Tuning a minibinder against a cyanobacterial endonuclease-like protein

The starting design is a 63-residue minibinder that lays one strand alongside a strand of its target and rests a helix on the neighboring surface. The target is a putative restriction endonuclease domain-containing protein from Cyanophyceae. All structures and outcomes here are computed predictions, untested by experiment.

Target sequence: MIANPETLYLTPDEYLSCEEKSDIKHEYRQGEVYAVAGASNNHVLIAVNVITLLRNHLRGKGCRVYASDTKVKIESVNTYYYPDIAISCDERDRNLTQYICHPCLIIEVLSDSTEAFDRGDKFADYRRLESLKEYVLISQNTKRVDTFSKNEQEQWLLQSYQESEQLTLNTLEFSCLVSDIYEDITEPNE

Starting binder sequence: MDLFEFIYDALEYAEDPFDDKGRYQIVIEFPDDDDGDSFYVYVFDDDGDEIRVFYFRDDRDDR

This is the structural model for those sequences.
Amino acid sequence: MIANPETLYLTPDEYLSCEEKSDIKHEYRQGEVYAVAGASNNHVLIAVNVITLLRNHLRGKGCRVYASDTKVKIESVNTYYYPDIAISCDERDRNLTQYICHPCLIIEVLSDSTEAFDRGDKFADYRRLESLKEYVLISQNTKRVDTFSKNEQEQWLLQSYQESEQLTLNTLEFSCLVSDIYEDITEPNE
Amino acid sequence: MDLFEFIYDALEYAEDPFDDKGRYQIVIEFPDDDDGDSFYVYVFDDDGDEIRVFYFRDDRDDR
């Protein structure tokens, strides 16, 4: 778990400049960078399905769908992450070029190995964004989607959806069949 | 990391509904002034009655 041997600190501007030229993505936390593992083909295909469904739904509604190369900046903890998908309907994000700051919804496609541990810390950081209303986790290993939806009491409702069910993302007034998210992917254990 | 694993473990301690009905509603609360290191998990049945409450405090570097 020692992620950094640490002798090196980068400012946010140095990180952004270096990251622009890097062959692989790095997430940034308080001066230190952490390499992001590459995605499997199924990971990418799931993300494409979700982006397509959301882009079609959000057309003309003032919201943008951002894919995995867009960073989310979390100012309060001096951190930059790459979610698989982020949705922002906030005008303040429209003119930013290297990151957004005010997503209302973040979606992560889970990978096998260590993602549960890393995503726990990520969700804690993402919750610092006042704009965030929903956090969505999509399993690759099973056809399952878990959503965390923020209510008016600042509590998070957890809902799980199986392949035969309809996923609802109330923040976007969006629904789809869970099976559509997994269209054309290779079965994980078939 | 710890959040997902903890929630999963906590749900295993709740009565298992495996009736395929999806009867439980799970609500997660992060206490006021929360630094993201602790949370409550509330489990409600179909009638809206609270049947379980779990509390977790993460082992973090608190200053």

In the binder's first strand, Ile26 and Ile28 form backbone hydrogen bonds with the target's Leu158 and Trp156, while Gln25 lies against target Leu157, and Val27 and Glu29 against Gln155. From the first helix, Phe4 reaches the target's Gly120, Leu137 and Phe148, Glu5 meets Phe117, and Ile7 touches Phe148. Just past the strand, Phe30 rests on target Arg127 and Trp156. Throughout, residues numbered above 100 belong to the target, and the others to the binder.

Round 1 tries Met1Ile, Ile7Phe and Ile26Met. With these changes, the complex is predicted to be less stable than the starting one. Met1 has no steady contact, but Ile7 and Ile26 sit against target Phe148 and Leu158, where larger or more flexible side chains may fit poorly. The variant cannot be placed reliably, and the starting design remains the current lead.

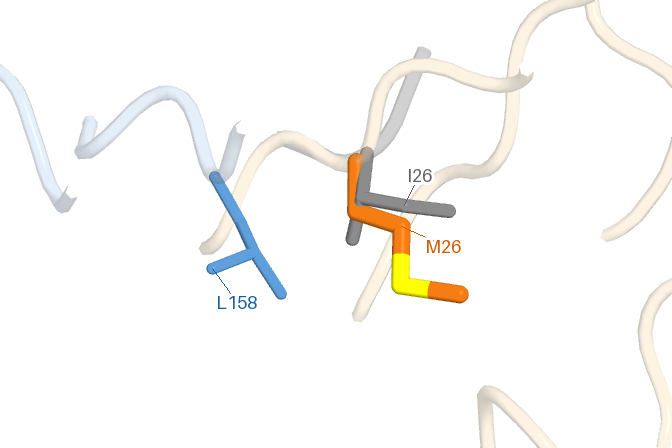
Ile26Met beside target Leu158, with the old side chain in gray, the new one in orange and the target in blue. Here and below, any dashes link polar atoms that lie close in one sampled model; the text goes by what most predictions agree on, which may be fewer bonds.

After Glu5Arg, Ile26Met and Phe30Leu in round 2, predicted affinity is far lower. The changes reverse a charge beside target Phe117, alter the side chain on Leu158 and remove the aromatic ring lying on Arg127 and Trp156. Any of these could hurt, and no dependable binding arrangement emerges.

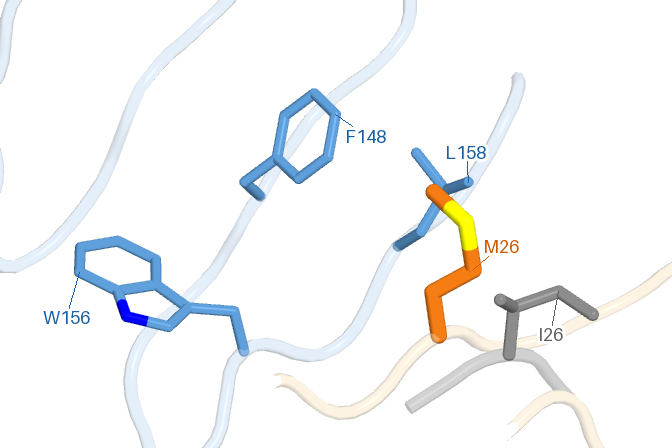
Ile26Met, overlaid on the earlier design's pose, with target Phe148, Trp156 and Leu158.

Next to the current lead, the round 3 variant with Leu3Phe, Phe4Tyr and Gly36Asp is modelled to bind about equally well. Phe3 settles onto target Phe123, which leucine only grazes, while the more polar Tyr4 leaves Gly120, Leu137 and Phe148 for Ala116 and Arg119. Asp36 finds no partner, and Glu5 loses Phe117. Gains and losses may cancel, and nothing is kept.

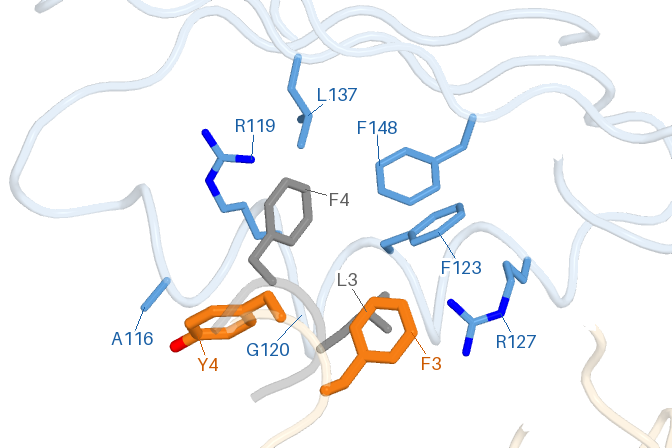
Phe4Tyr and Leu3Phe among target Ala116, Arg119, Phe123, Leu137 and Phe148.

In round 4, Met1His, Ile28Met and Glu29Leu are expected to make the binder far less potent, and its position becomes uncertain. Ile28 normally touches target Phe148, and Glu29 touches Gln155. Beta-branched residues such as isoleucine favor strands, so methionine might loosen the pairing, although that change is not tested alone.

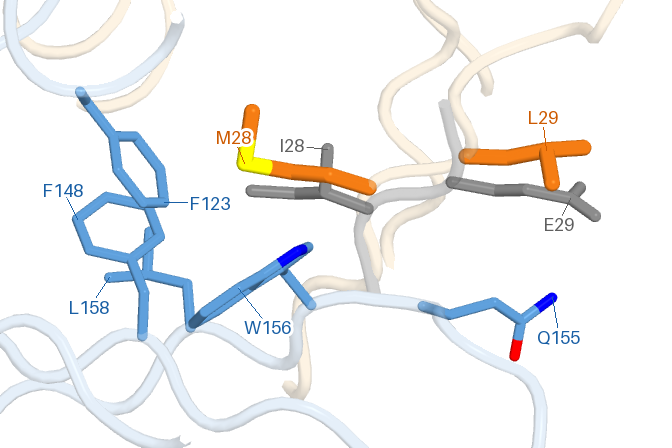
Ile28Met and Glu29Leu near target Phe148, Gln155 and Trp156.

If the binder acquires Met1Trp, Leu3Ser and Asp34Trp, as in round 5, the modelled complex is less stable. Of the original residues, only Leu3 even brushes the target, at Phe123 and Arg127. The variant has no trustworthy placement, and the contacts do little to explain why.

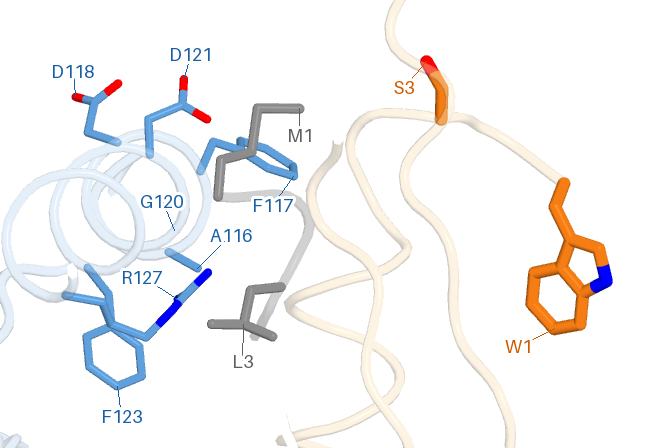
Met1Trp and Leu3Ser, overlaid on the earlier design's pose, with target Phe117, Phe123 and Arg127.

After round 6 introduces Met1Lys, Val27Gln and Glu29Gln, computed affinity is far lower. Val27 and Glu29 both lie against target Gln155, but their replacements cannot be located with confidence. Losing a strand-favoring valine between the two hydrogen-bonded positions is one possible cause.

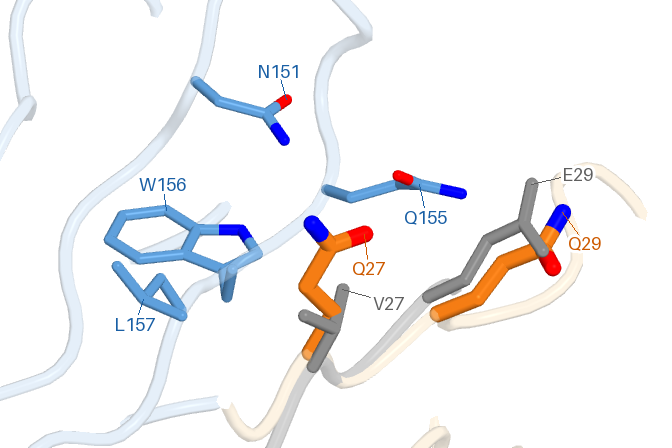
Val27Gln and Glu29Gln beside target Gln155, Trp156 and Leu157.

Compared with the current lead, the round 7 variant with Phe4Leu and Glu29Asp is predicted to bind better. The binder shifts, and Leu4 keeps target Phe148 while trading Gly120 and Leu137 for Arg119, Asp146 and Leu158. Asp29 stays on Gln155. Glu5 leaves Phe117, and Asp2 meets Ala116 and Arg119, though it also approaches the like-charged Glu115. The smaller leucine may let the helix seat more comfortably. Both changes carry forward.

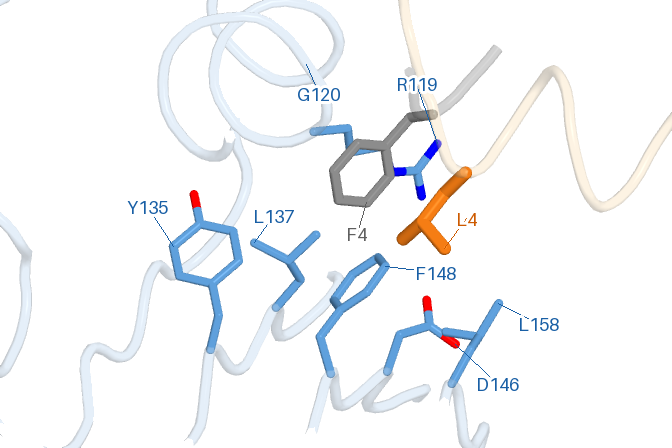
Phe4Leu among target Arg119, Gly120, Leu137, Asp146, Phe148 and Leu158.

In round 8, Pro17Leu, Ile26Val and Asp37Ile are expected to make the binder far more potent. Val26 preserves the backbone bond and packing with target Leu158, and Ile37 adds a hydrophobic contact with Ala124 where aspartate has none. Leu17 makes no steady contact, though replacing proline may help the helix. The binder shifts again, bringing Leu4 onto Gly120, Ile7 onto Phe148 and Tyr8 onto Asp146, while Asp2 leaves Glu115, Ala116 and Arg119. The credit cannot be divided, and all three changes enter the current lead.

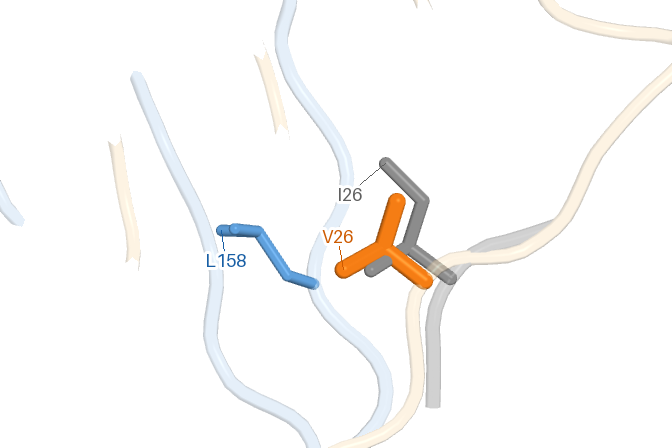
Ile26Val beside target Leu158.

With Glu15Leu, Tyr24Phe and Val53Thr in round 9, the complex is predicted to be far less stable. Leucine cannot keep Glu15's salt bridge to target Arg144, and binder Lys21 loses both its hydrogen bond to the Ser160 backbone and its salt bridge to Glu165. Positions 24 and 53 stay off the target. The lost polar links may contribute, as may effects within the binder.

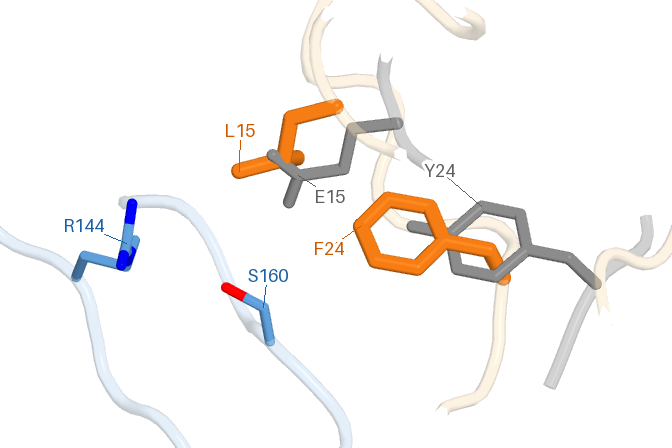
Glu15Leu and Tyr24Phe with target Arg144 and Ser160.

Following Leu3Met, Val27Ile and Val53Thr in round 10, modelled affinity is higher. Where Leu3 only skims the target helix, the longer, flexible Met3 nestles against Phe123 and Ala124, a plausible source of the gain. Ile27 stays on Gln155, and Thr53 remains away from the interface. All three are kept, which suggests Val53Thr alone does not account for round 9.

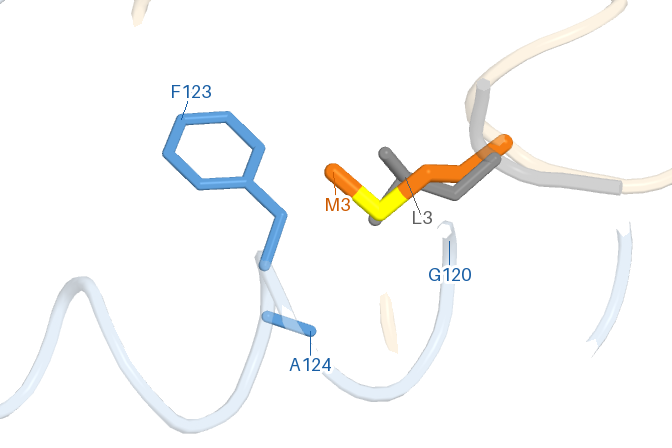
Leu3Met beside target Gly120, Phe123 and Ala124.

Next to the current lead, the round 11 variant with Tyr13Trp and Glu15Leu is computed to bind far worse. Neither position holds a steady target contact before or after, so the contacts offer no explanation. Glu15Leu has now appeared in two large setbacks, here with no salt bridge to lose, so glutamate may serve the binder's own helix.

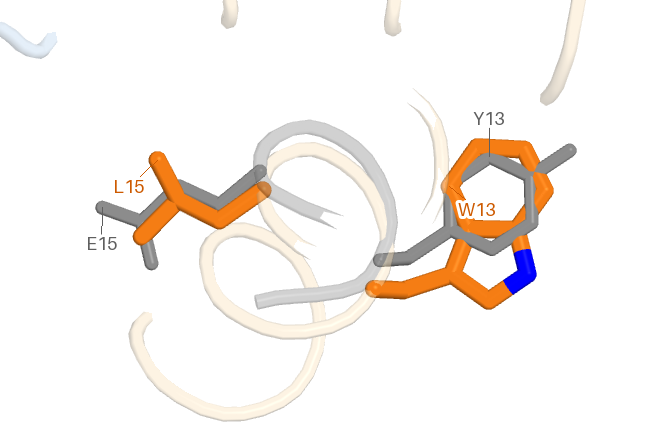
Glu15Leu and Tyr13Trp, with no target residue near enough to draw.

In round 12, Leu11Tyr, Lys21Met and Ile27Leu are expected to leave the binder less potent. Tyr11 keeps target Leu158 and adds Ser160, Leu27 moves from Gln155 to Leu157, and Ile28 gains packing against Trp156. However, Val26 loses its packing against Leu158, and uncharged Met21 gives up lysine's bonds to Ser160 and Glu165. The added contacts apparently fail to cover those losses.

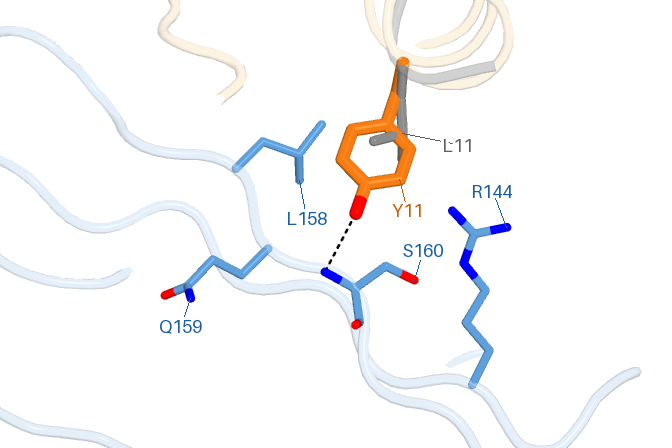
Leu11Tyr near target Arg144, Leu158 and Ser160.

Assuming the binder takes on Asp2Glu, Tyr8Lys and Phe30Leu in round 13, the predicted complex is far less stable. In the current lead, Asp2 touches target Phe117, Tyr8 hydrogen-bonds to Asp146, and Phe30 lies against Phe123, Arg127 and Trp156. Lysine could in principle pair with Asp146, but no convincing arrangement appears, perhaps because two aromatic surfaces vanish together.

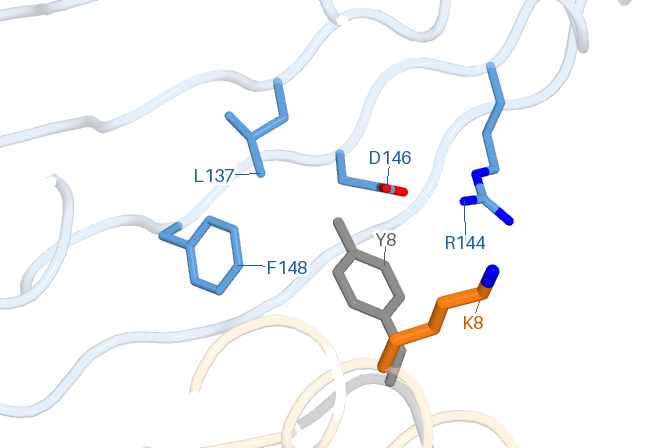
Tyr8Lys, overlaid on the earlier design's pose, with target Arg144, Asp146 and Phe148.

After Leu4Met, Ile28Phe and Asp29Asn in round 14, computed affinity is far lower. Phe28 keeps its backbone bond and touches more of the target, spanning Phe148, Trp156 and Leu158, while Asn29 stays on Gln155. But Met4 trades Gly120 and Leu137 for Phe148, Asp2 loses Phe117, and Met3 loses Phe123. Crowding around Phe148 may push the binder's helix away from the target's.

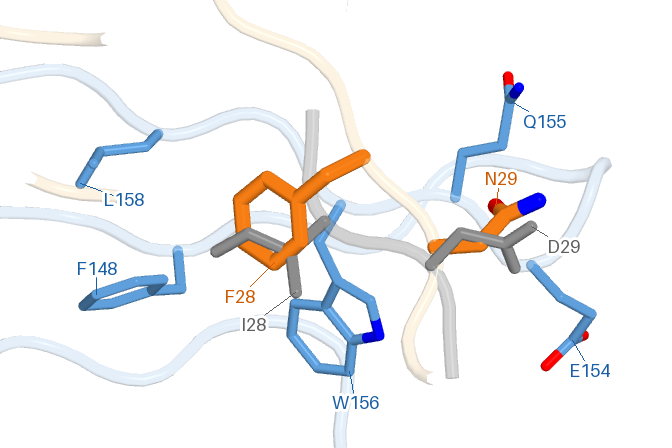
Ile28Phe and Asp29Asn with target Phe148, Gln155, Trp156 and Leu158.

Against the current lead, the round 15 variant with Asp2Asn, Val26Ile and Ile27Val is predicted to bind about equally well. Asn2 hydrogen-bonds to the backbone of target Phe117 in place of aspartate's packing, and the strand keeps its contacts with Leu158 and Gln155. Valine and isoleucine, both beta-branched, look interchangeable here. The current lead stays.

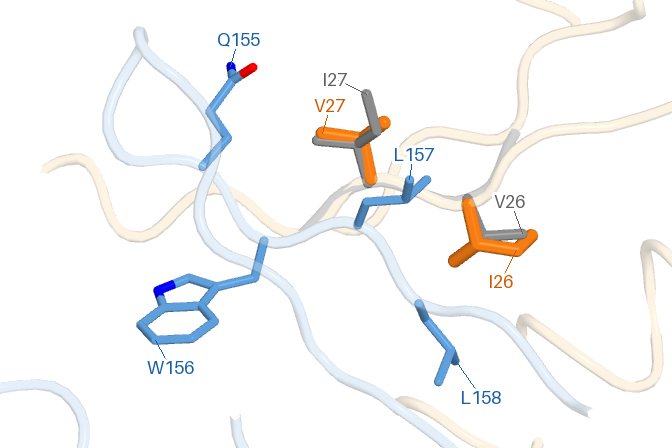
Val26Ile and Ile27Val along target Gln155, Trp156, Leu157 and Leu158.

In round 16, Val26Thr, Phe30Asn and Asp34Glu are expected to render the binder far less potent, and its placement is unresolved. Asp34 has no steady contact to lose. The likelier trouble is putting polar groups where Val26 meets target Leu158 and Phe30 meets the rings of Phe123 and Trp156.

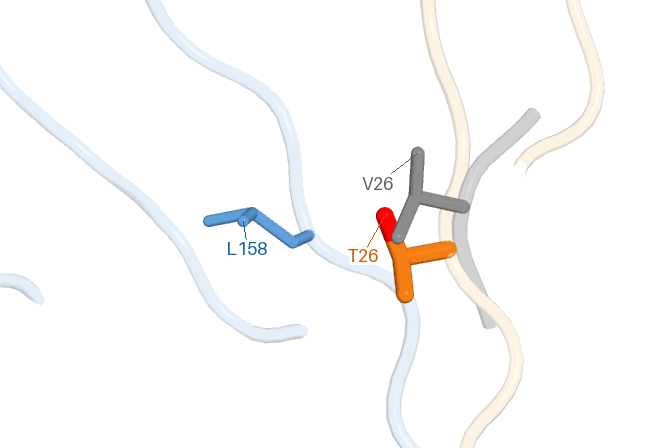
Val26Thr beside target Leu158.

With Leu4Glu, Ile27Trp and Phe30Glu in round 17, the modelled complex is far less stable and lacks a reliable geometry. Burying charge is costly, so glutamate probably suits neither Leu4's site on target Gly120 and Leu137 nor Phe30's aromatic surroundings, even with Arg127 nearby. Tryptophan also adds considerable bulk beside Gln155.

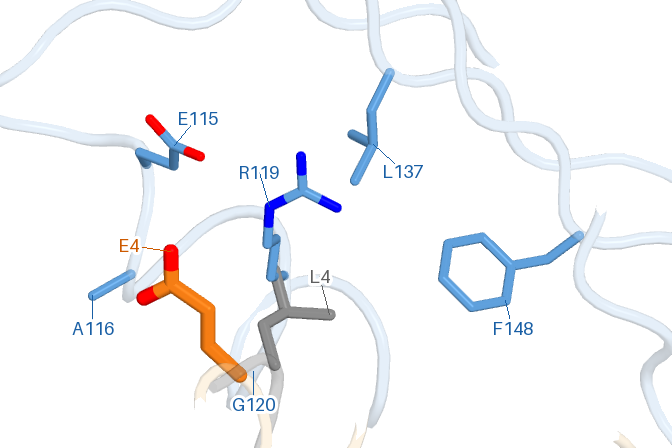
Leu4Glu among target Glu115, Arg119, Gly120, Leu137 and Phe148.

The best design overall comes from round 10 and is predicted to bind far better than the start, with a confidently modelled interface. It carries Leu3Met, Phe4Leu, Pro17Leu, Ile26Val, Val27Ile, Glu29Asp, Asp37Ile and Val53Thr.

Final binder sequence: MDMLEFIYDALEYAEDLFDDKGRYQVIIDFPDDDDGISFYVYVFDDDGDEIRTFYFRDDRDDR

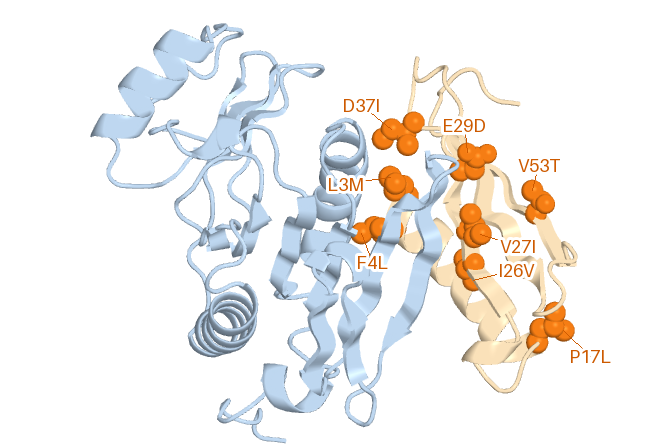
The whole final complex, with the target in pale blue, the binder in pale orange and side chains that differ from the start as orange spheres.

For this target, the predictions favor a binder strand that pairs with Leu158 and Trp156 through positions 26 and 28, with valine or isoleucine at 26 and 27, isoleucine at 28 and an acidic residue at 29 beside Gln155. They favor phenylalanine at 30 against target Phe123, Arg127 and Trp156, since every variant replacing it fares far worse, though always alongside other changes. Medium-sized hydrophobic side chains cover the adjoining surface, with Met3 and Ile37 on target Ala124, Leu4 on Gly120 and Leu137, Ile7 on Phe148 and Leu11 on Leu158.

Around that core, the predictions favor keeping Tyr8 for target Asp146, Lys21 for Ser160 and Glu165, and Glu15 in the binder's helix. They argue against polar or charged replacements at the hydrophobic positions, and against extra bulk in the pairing strand, even when it adds contacts.